User: The target is a tetratricopeptide repeat protein from Actinomycetes: MTDFTPFEDLLRGHAGLLEDTAHDRWVRAQALFADRAYREAAVLLAELLEESGDVRHELTDVRLLLARSLFHSAQLDGTIAVATELLEHDPNEPYAHLLLGRALQRKGRRDEAQPHLRLAELLGGYRT

The starting binder is a nanobody: EVQLVESGGGLVQPGGSLRLSCAASGFTFSKNYMSWVRQAPGKGLEWIGRINKYVLTKYNPSLKSLVTISRDNSKNTLYLQMNSLRAEDTATYYCARAIGLPGKAEDILDIWGQGTTVTVSS

Modelled complex:
């Protein structure tokens, strides 16, 4: 006896996946971050951004948490990519400057890092 | 003109390592997902993995321990590092540009390179 047909199995799997809303994934990503599962958080946040399409300014918190997740898991090239994207949307976002500067600094790109670290200090009061 | 050109293939002994490169031109490389796919002689296409614009990777579970995908956005270059190669890894290796579809599990691979051949043999 088979428990399913190919069509019925597809519906069962699909119905299970329909329970995951963008909000549920956002809540889960925050929980992963709080549990220091930074790599898992980064994967989920990146998927959330891609599935949300080209919605830019309302996803600032998602991008910031992604940048933090990548930075804390030492994924420096990813940190640079996200922080650069954040600054394309808001050139005065001080936390994006901080993460970008810190990631560049850790990669040994000190001359590139300094303007961002200075802006993070001037705009956001961060100690750099 | 959109173009992907693979290189770095050749003959390698079992247990050896090889790094393949894929040079991209004609599009904004840093904003695109990229994938590696291979085809062994007489076999179908086998997805190896992909890397998104945030430099996060996803791999075929059966190959996860053998491969590492990376990218250098400043050089418009995608890489595939392969270790502990076996005869069954003999294949033509292709890089491809991937388009993620919102709400879909699978990417579409719209632009392909011509491939580079890796032969693992004594």
């Amino acid at each position: 006896m088979t428990d399913f047909t190919p069509f019925e199995d597809l519906l069962r799997g699909h119905a299970g996946l329909l329970e995951d809303t963008a909000h549920d994934r956002w809540v889960r990503a925050q929980a992963l971050f709080a549990d220091r599962a930074y790599r898992e958080a980064a994967v989920l946040l990146a998927e959330l951004l891609e599935e949300s399409g080209d919605v830019r300014h309302e996803l600032t918190d998602v991008r910031l948490l992604l940048a933090r997740s990548l930075f804390h898991s030492a994924q420096l090239d990813g940190t640079i990519a996200v922080a650069t994207e954040l600054l394309e949307h808001d050139p005065n976002e001080p936390y994006a400057h901080l993460l970008l500067g810190r990631a560049l600094q850790r990669k040994g790109r000190r001359d590139e890092a300094q303007p961002h670290l200075r802006l993070a200090e001037l705009l956001g009061g961060y100690r750099t | 003109e959109v173009q992907l050109v693979e290189s770095g293939g050749g003959l390698v002994q079992p247990g050896g390592s090889l790094r393949l490169s894929c040079a991209a031109s004609g599009f904004t490389f840093s904003k695109n997902y990229m994938s590696w796919v291979r085809q062994a002689p007489g076999k179908g296409l086998e997805w190896i993995g992909r890397i998104n614009k945030y430099v996060l990777t996803k791999y075929n579970p059966s190959l996860k321990s053998l491969v590492t995908i990376s990218r250098d956005n400043s050089k418009n270059t995608l890489y595939l590092q392969m270790n502990s190669l076996r005869a069954e890894d003999t294949a033509t290796y292709y890089c491809a540009r991937a388009i993620g579809l919102p709400g879909k599990a699978e990417d579409i691979l719209d632009i392909w390179g011509q491939g580079t051949t890796v032969t693992v043999s004594s």

Where do they meet?

Expert: The nanobody sits on a largely helical surface, where target Ala42, Leu49, Leu66, Leu70 and Val82 form a hydrophobic patch bordered by acidic Glu47, Glu50, Asp77 and Glu85. Numbering is sequential along each chain, with no antibody scheme. All structures and outcomes here are computed, and none is confirmed by experiment. Each step is compared with the template, the best design so far.

User: What does V55I/L56R do in CDR2?

Expert: Binder Val55 rests against target Asp77 and Gly78, and binder Leu56 against target Ala42 and Leu70. The pair is predicted to be very damaging, and no reliable pose emerges. Arginine probably suits that nonpolar spot poorly, though the larger isoleucine may contribute.

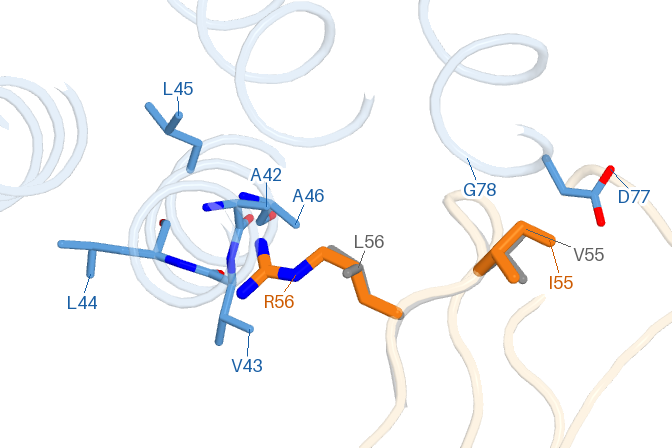
V55I/L56R laid onto the template's pose near target Ala42, Asp77 and Gly78, with old side chains gray, new ones orange and target residues blue. In every panel, a dashed line is a polar contact in that particular model; the text counts only contacts that most of the models share.

User: And N52V/L56Y?

Expert: Binder Asn52 only grazes target Ala46, while binder Leu56 lies on the hydrophobic patch. Predicted affinity decreases sharply. The variant's placement is uncertain, but tyrosine may be too bulky for the leucine's space.

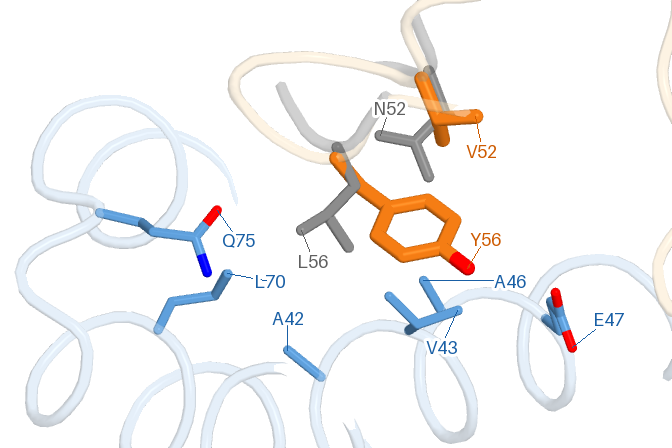
N52V/L56Y laid onto the template's pose near target Ala42, Ala46 and Leu70.

User: What about Y33L/L56G?

Expert: Tyr33 in CDR1 leans on target Glu50 and hydrogen-bonds to it, and binder Leu56 covers target Ala42 and Leu70. This step is predicted to weaken binding, with no dependable pose. Leucine cannot make that hydrogen bond and glycine has no side chain to bury, so either loss could matter.

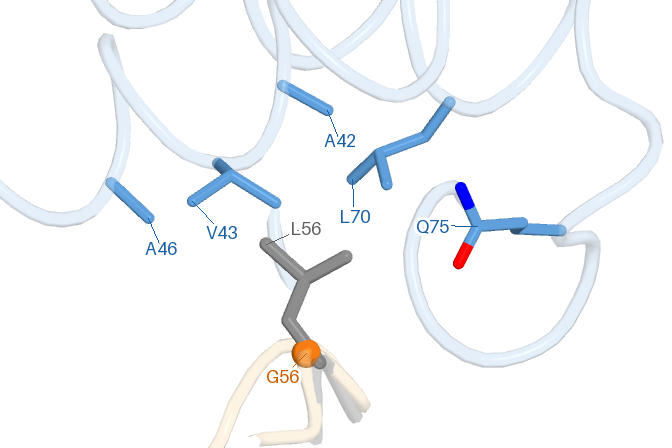
L56G laid onto the template's pose near target Ala42 and Leu70.

User: How does Y54K/V55Y fare?

Expert: Tyr54 in CDR2 nestles among target Leu49, Leu66, Val82 and Glu85, hydrogen-bonding to the last, while its neighbor Val55 meets target Asp77 and Gly78. A large decrease in affinity is predicted, and the binder finds no clear position. Lysine likely replaces the ring's packing poorly, and tyrosine may crowd position 55.

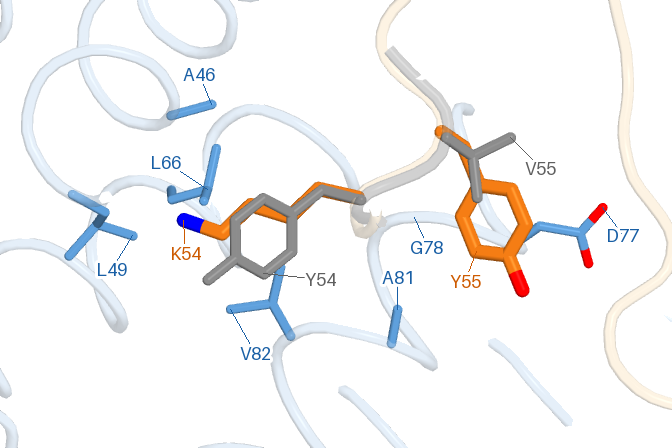
Y54K/V55Y laid onto the template's pose near target Leu49, Leu66, Gly78 and Val82.

User: What happens with N52I/L56H?

Expert: These replace the binder's light touch on target Ala46 and its packing against target Ala42 and Leu70. Binding is predicted to weaken greatly. No trustworthy pose results, but polar histidine is plausibly a poor substitute for leucine.

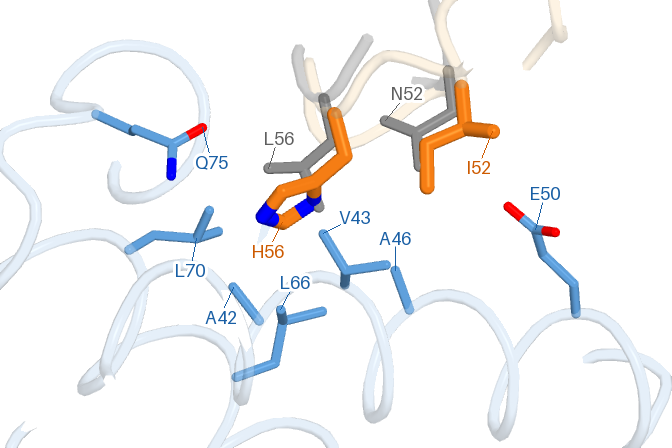
N52I/L56H near target Ala42, Ala46 and Leu70.

User: And K53V/V55G?

Expert: Lys53 in CDR2 forms a salt bridge with target Glu85, and binder Val55 contacts target Asp77 and Gly78. The combination is predicted to be damaging and leaves the pose unresolved. The lost charge or a loop loosened by glycine could be responsible.

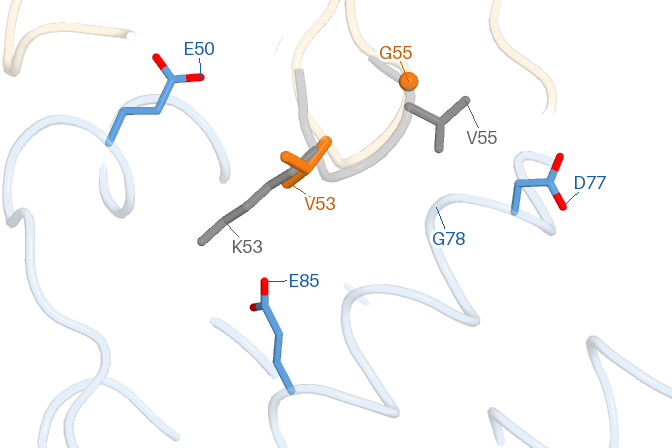
K53V/V55G near target Asp77, Gly78 and Glu85.

User: What does Y33G/V55A do?

Expert: It removes the binder's ring from target Glu50 and trims the valine beside target Asp77 and Gly78. The pair is predicted to be tolerated, with about the same affinity, so the template stays. Binder Gly33 has no stable contact, and Ala55 just brushes target Gln75 and Gly78. Neither original side chain appears essential.

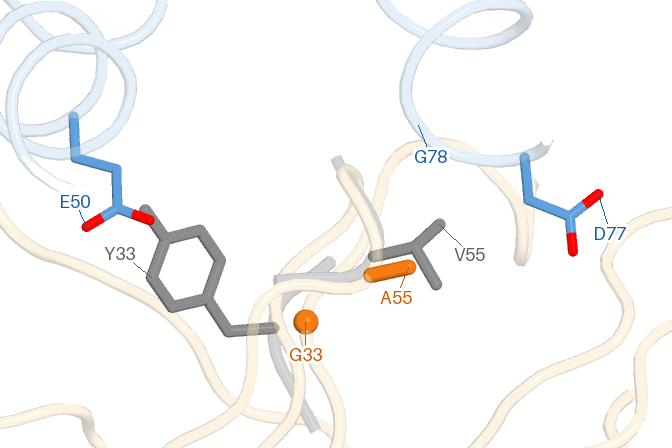
Y33G/V55A near target Glu50, Asp77 and Gly78.

User: How about K53R/Y54D?

Expert: Both original residues engage target Glu85, and the tyrosine also covers the hydrophobic patch. Predicted affinity decreases steeply, without a credible pose. Arginine keeps the positive charge, so suspicion falls on aspartate, which would bring a negative charge to nonpolar residues beside a glutamate.

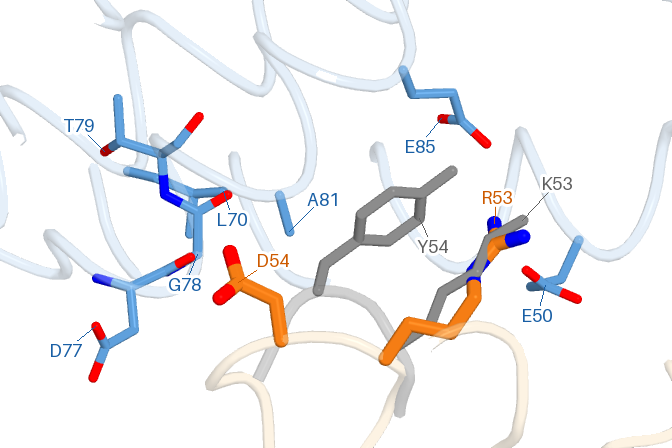
K53R/Y54D laid onto the template's pose near target Gly78, Ala81 and Glu85.

User: And Y54V/G103D?

Expert: Binder Tyr54 fills the patch, while Gly103 in CDR3 hardly reaches target Glu51. This is predicted to be severely damaging, and no pose is well defined. Valine may be too short, and aspartate may repel the glutamate.

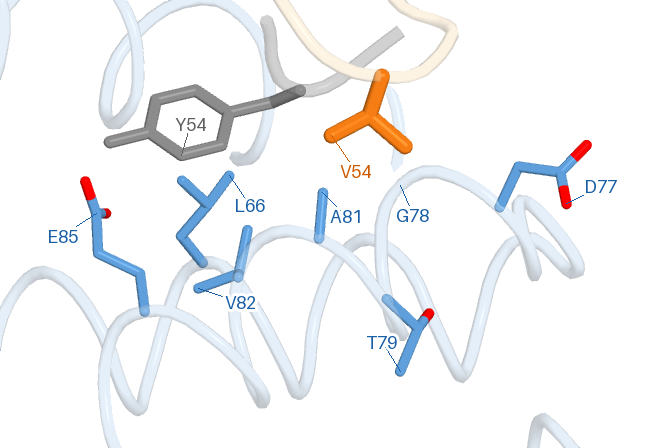
Y54V laid onto the template's pose near target Leu66, Val82 and Glu85.

User: What of Y33K/Y54V?

Expert: These binder tyrosines hydrogen-bond to target Glu50 and Glu85, respectively, and both add packing. Replacing them is predicted to weaken binding. The loss is smaller than in the previous step, perhaps because lysine suits the acidic surface, but the pose is too uncertain to tell.

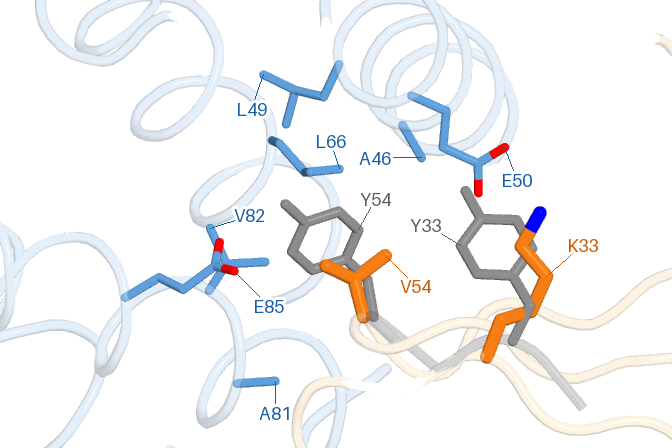
Y33K/Y54V near target Leu49, Glu50, Leu66 and Glu85.

User: And K53N/Y54V?

Expert: Binder Lys53 and Tyr54 hold target Glu85 and the adjoining patch. Predicted affinity decreases greatly, with no settled pose. Every variant carrying Y54V loses ground, which suggests the ring matters, although that substitution never appears alone.

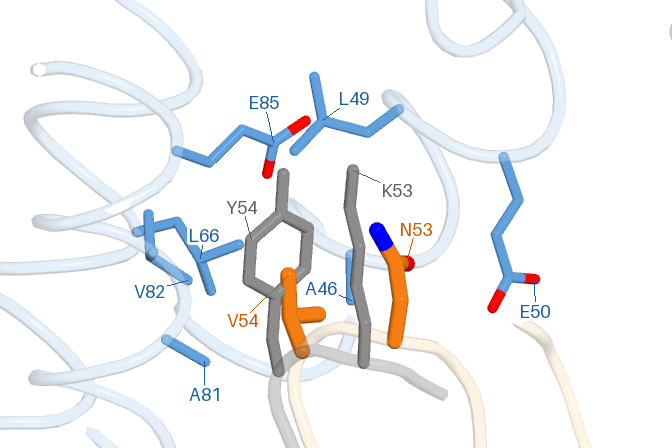
K53N/Y54V near target Leu49, Leu66, Val82 and Glu85.

User: What does G100R/A105R do in CDR3?

Expert: Neither original residue has a lasting contact with the target. The pair is predicted to strengthen binding and becomes the template. Binder Arg100 forms a salt bridge with target Glu50, while binder Arg105 finds no steady partner. The bridge is the likeliest reason, though both charges may complement the acidic surface.

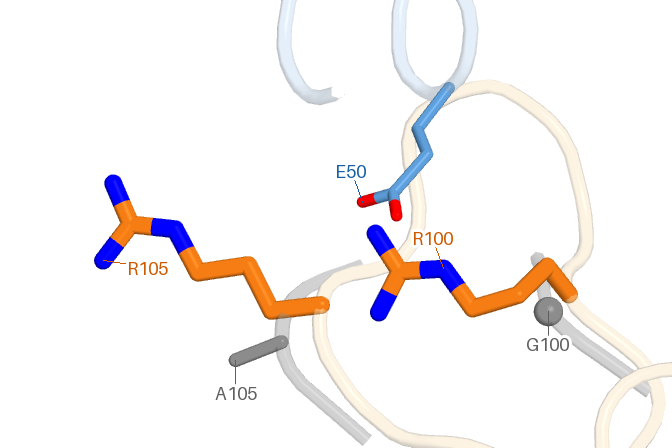
G100R/A105R near target Glu50, with the old binder laid onto the new pose.

User: How does Y54W/L56I compare with that?

Expert: In this template, binder Tyr54 has the same contacts as before, and binder Leu56 rests on target Leu70. Predicted affinity increases, and both substitutions carry forward. In a shifted pose, binder Trp54 lies against target Ala46, Leu49, Leu66 and Val82 and keeps the hydrogen bond to Glu85. Binder Ile56 reaches both Ala42 and Leu70 of the target. A better hydrophobic fit seems likely, from either substitution or both.

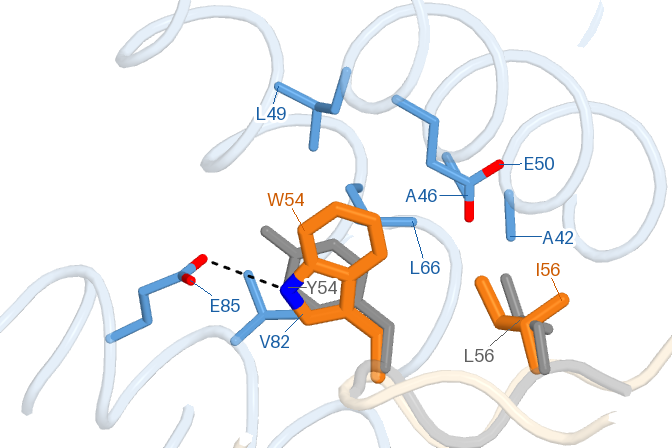
Y54W/L56I near target Ala42, Ala46, Leu49, Leu66, Val82 and Glu85.

User: What about W54L/R100S?

Expert: Binder Trp54 covers the patch, and binder Arg100 both presses against and pairs with target Glu50. The step is predicted to be highly damaging, leaving no reliable placement. Losing the ring, its hydrogen bond and a salt bridge together probably explains it.

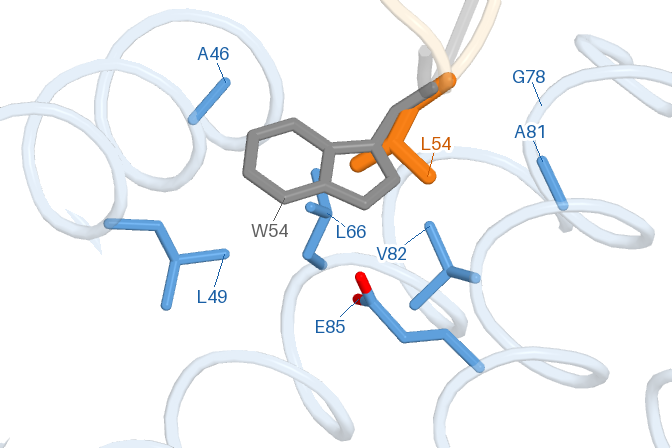
W54L laid onto the template's pose near target Leu49, Leu66, Val82 and Glu85.

User: And W54K/I56Y?

Expert: Between them, binder Trp54 and Ile56 span the target's nonpolar surface, from Ala42 and Leu70 to Val82. Binding is predicted to weaken drastically, and the pose is undetermined. Lysine at 54 and tyrosine at 56 each featured in an earlier large loss, consistent with misplaced charge and excess bulk.

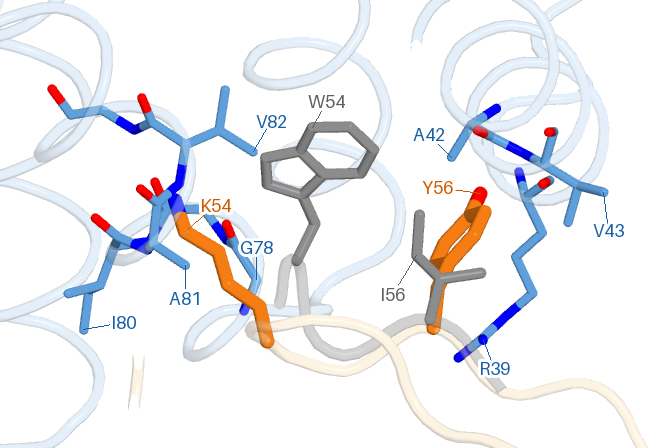
W54K/I56Y laid onto the template's pose near target Ala42, Gly78 and Val82.

User: What happens with Y33H/W54Y?

Expert: Binder Tyr33 touches and hydrogen-bonds to target Glu50, while binder Trp54 sits on the patch and bonds to target Glu85. This pair is predicted to be advantageous and becomes the template. Binder His33 stays against target Glu50 without the hydrogen bond, and binder Tyr54 regains its original contacts.

The pose shifts too. Binder Gly103 gains a backbone-to-backbone hydrogen bond with target Glu51, and binder Arg105 settles against that glutamate, though near the like charge of target Arg25. The benefit may come from this CDR3 engagement, so it does not show that tyrosine beats tryptophan.

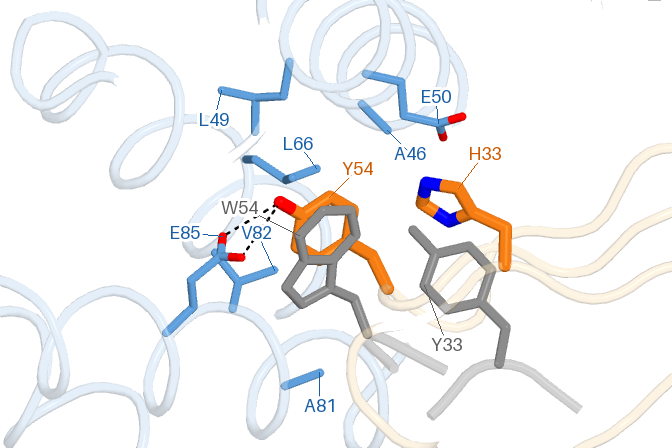
Y33H/W54Y near target Leu49, Glu50, Leu66, Val82 and Glu85.

User: How does K31H/N52Q fare?

Expert: Lys31 in CDR1 has a salt bridge to target Glu88 here, and binder Asn52 hydrogen-bonds to target Glu50. Predicted affinity decreases. Binder His31 makes only a hydrogen bond to its glutamate, while binder Gln52 keeps its bond and adds packing. Elsewhere, binder Arg105 loses its packing against target Glu51, although binder Asp107 escapes the like charge of target Glu50. The lost bridge and packing may outweigh that relief.

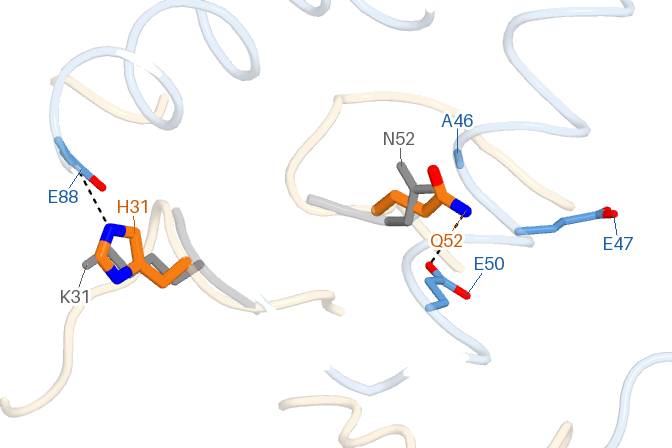
K31H/N52Q near target Glu50 and Glu88.

User: And H33A/K58S?

Expert: Binder His33 leans on target Glu50, and Lys58 in CDR2 forms a salt bridge with target Glu47. Predicted affinity is essentially unchanged, so the template is kept. The pose moves, with binder Ala33 skimming target Glu50 and binder Ser58 lacking a steady contact. Target Glu50 loses its hydrogen bond from binder Asn52, but also its closeness to binder Asp107. The contacts do not fully explain why the losses cost so little.

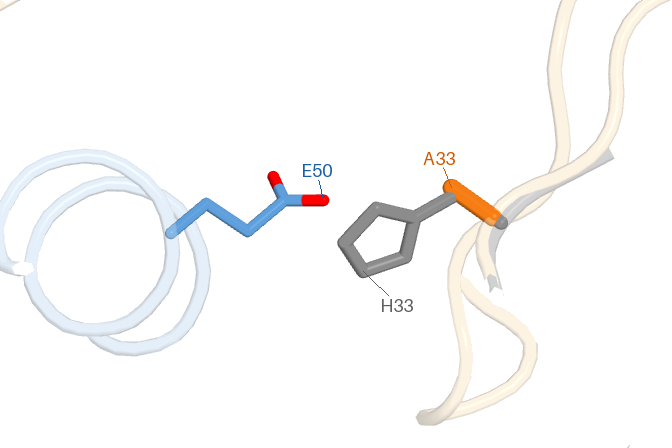
H33A near target Glu50.

User: Which design is best overall?

Expert: The one carrying Y33H/L56I/G100R/A105R, which has a confidently modelled interface and far higher predicted affinity than the start: EVQLVESGGGLVQPGGSLRLSCAASGFTFSKNHMSWVRQAPGKGLEWIGRINKYVITKYNPSLKSLVTISRDNSKNTLYLQMNSLRAEDTATYYCARAIRLPGKREDILDIWGQGTTVTVSS

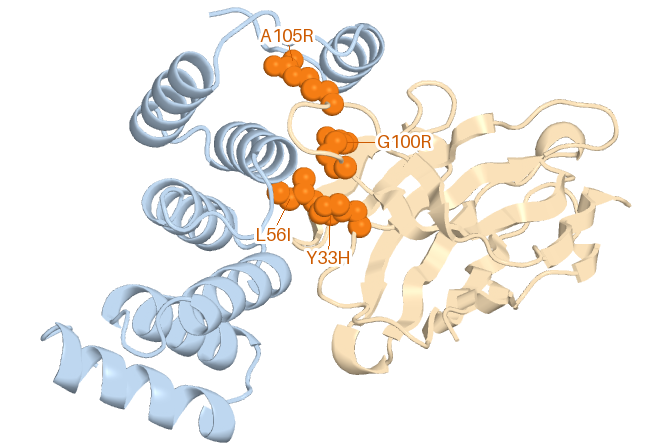
The whole final complex, with the target pale blue, the binder pale orange and side chains that differ from the start as orange spheres.

User: What does this target want from a binder?

Expert: The predictions favor a hydrophobic CDR2 center ringed by positive charge, though paired substitutions make each position's role an inference. Binder position 54 suits tyrosine or tryptophan, which cover target Leu49, Leu66 and Val82 while hydrogen-bonding to Glu85. Binder position 56 suits leucine or isoleucine against target Ala42 and Leu70.

Around them, the best design pairs binder Lys31 with target Glu88, binder Lys53 with target Asp54 and Glu85, binder Arg50 and Arg100 with target Glu50, and binder Arg105 with target Glu51. Binder positions 33, 55 and 58 accept smaller side chains in some combinations.

The predictions disfavor charged or nonaromatic residues at binder position 54, and glycine, arginine or rings at 56. Adding acidic residues that face the target's glutamates also looks unfavorable.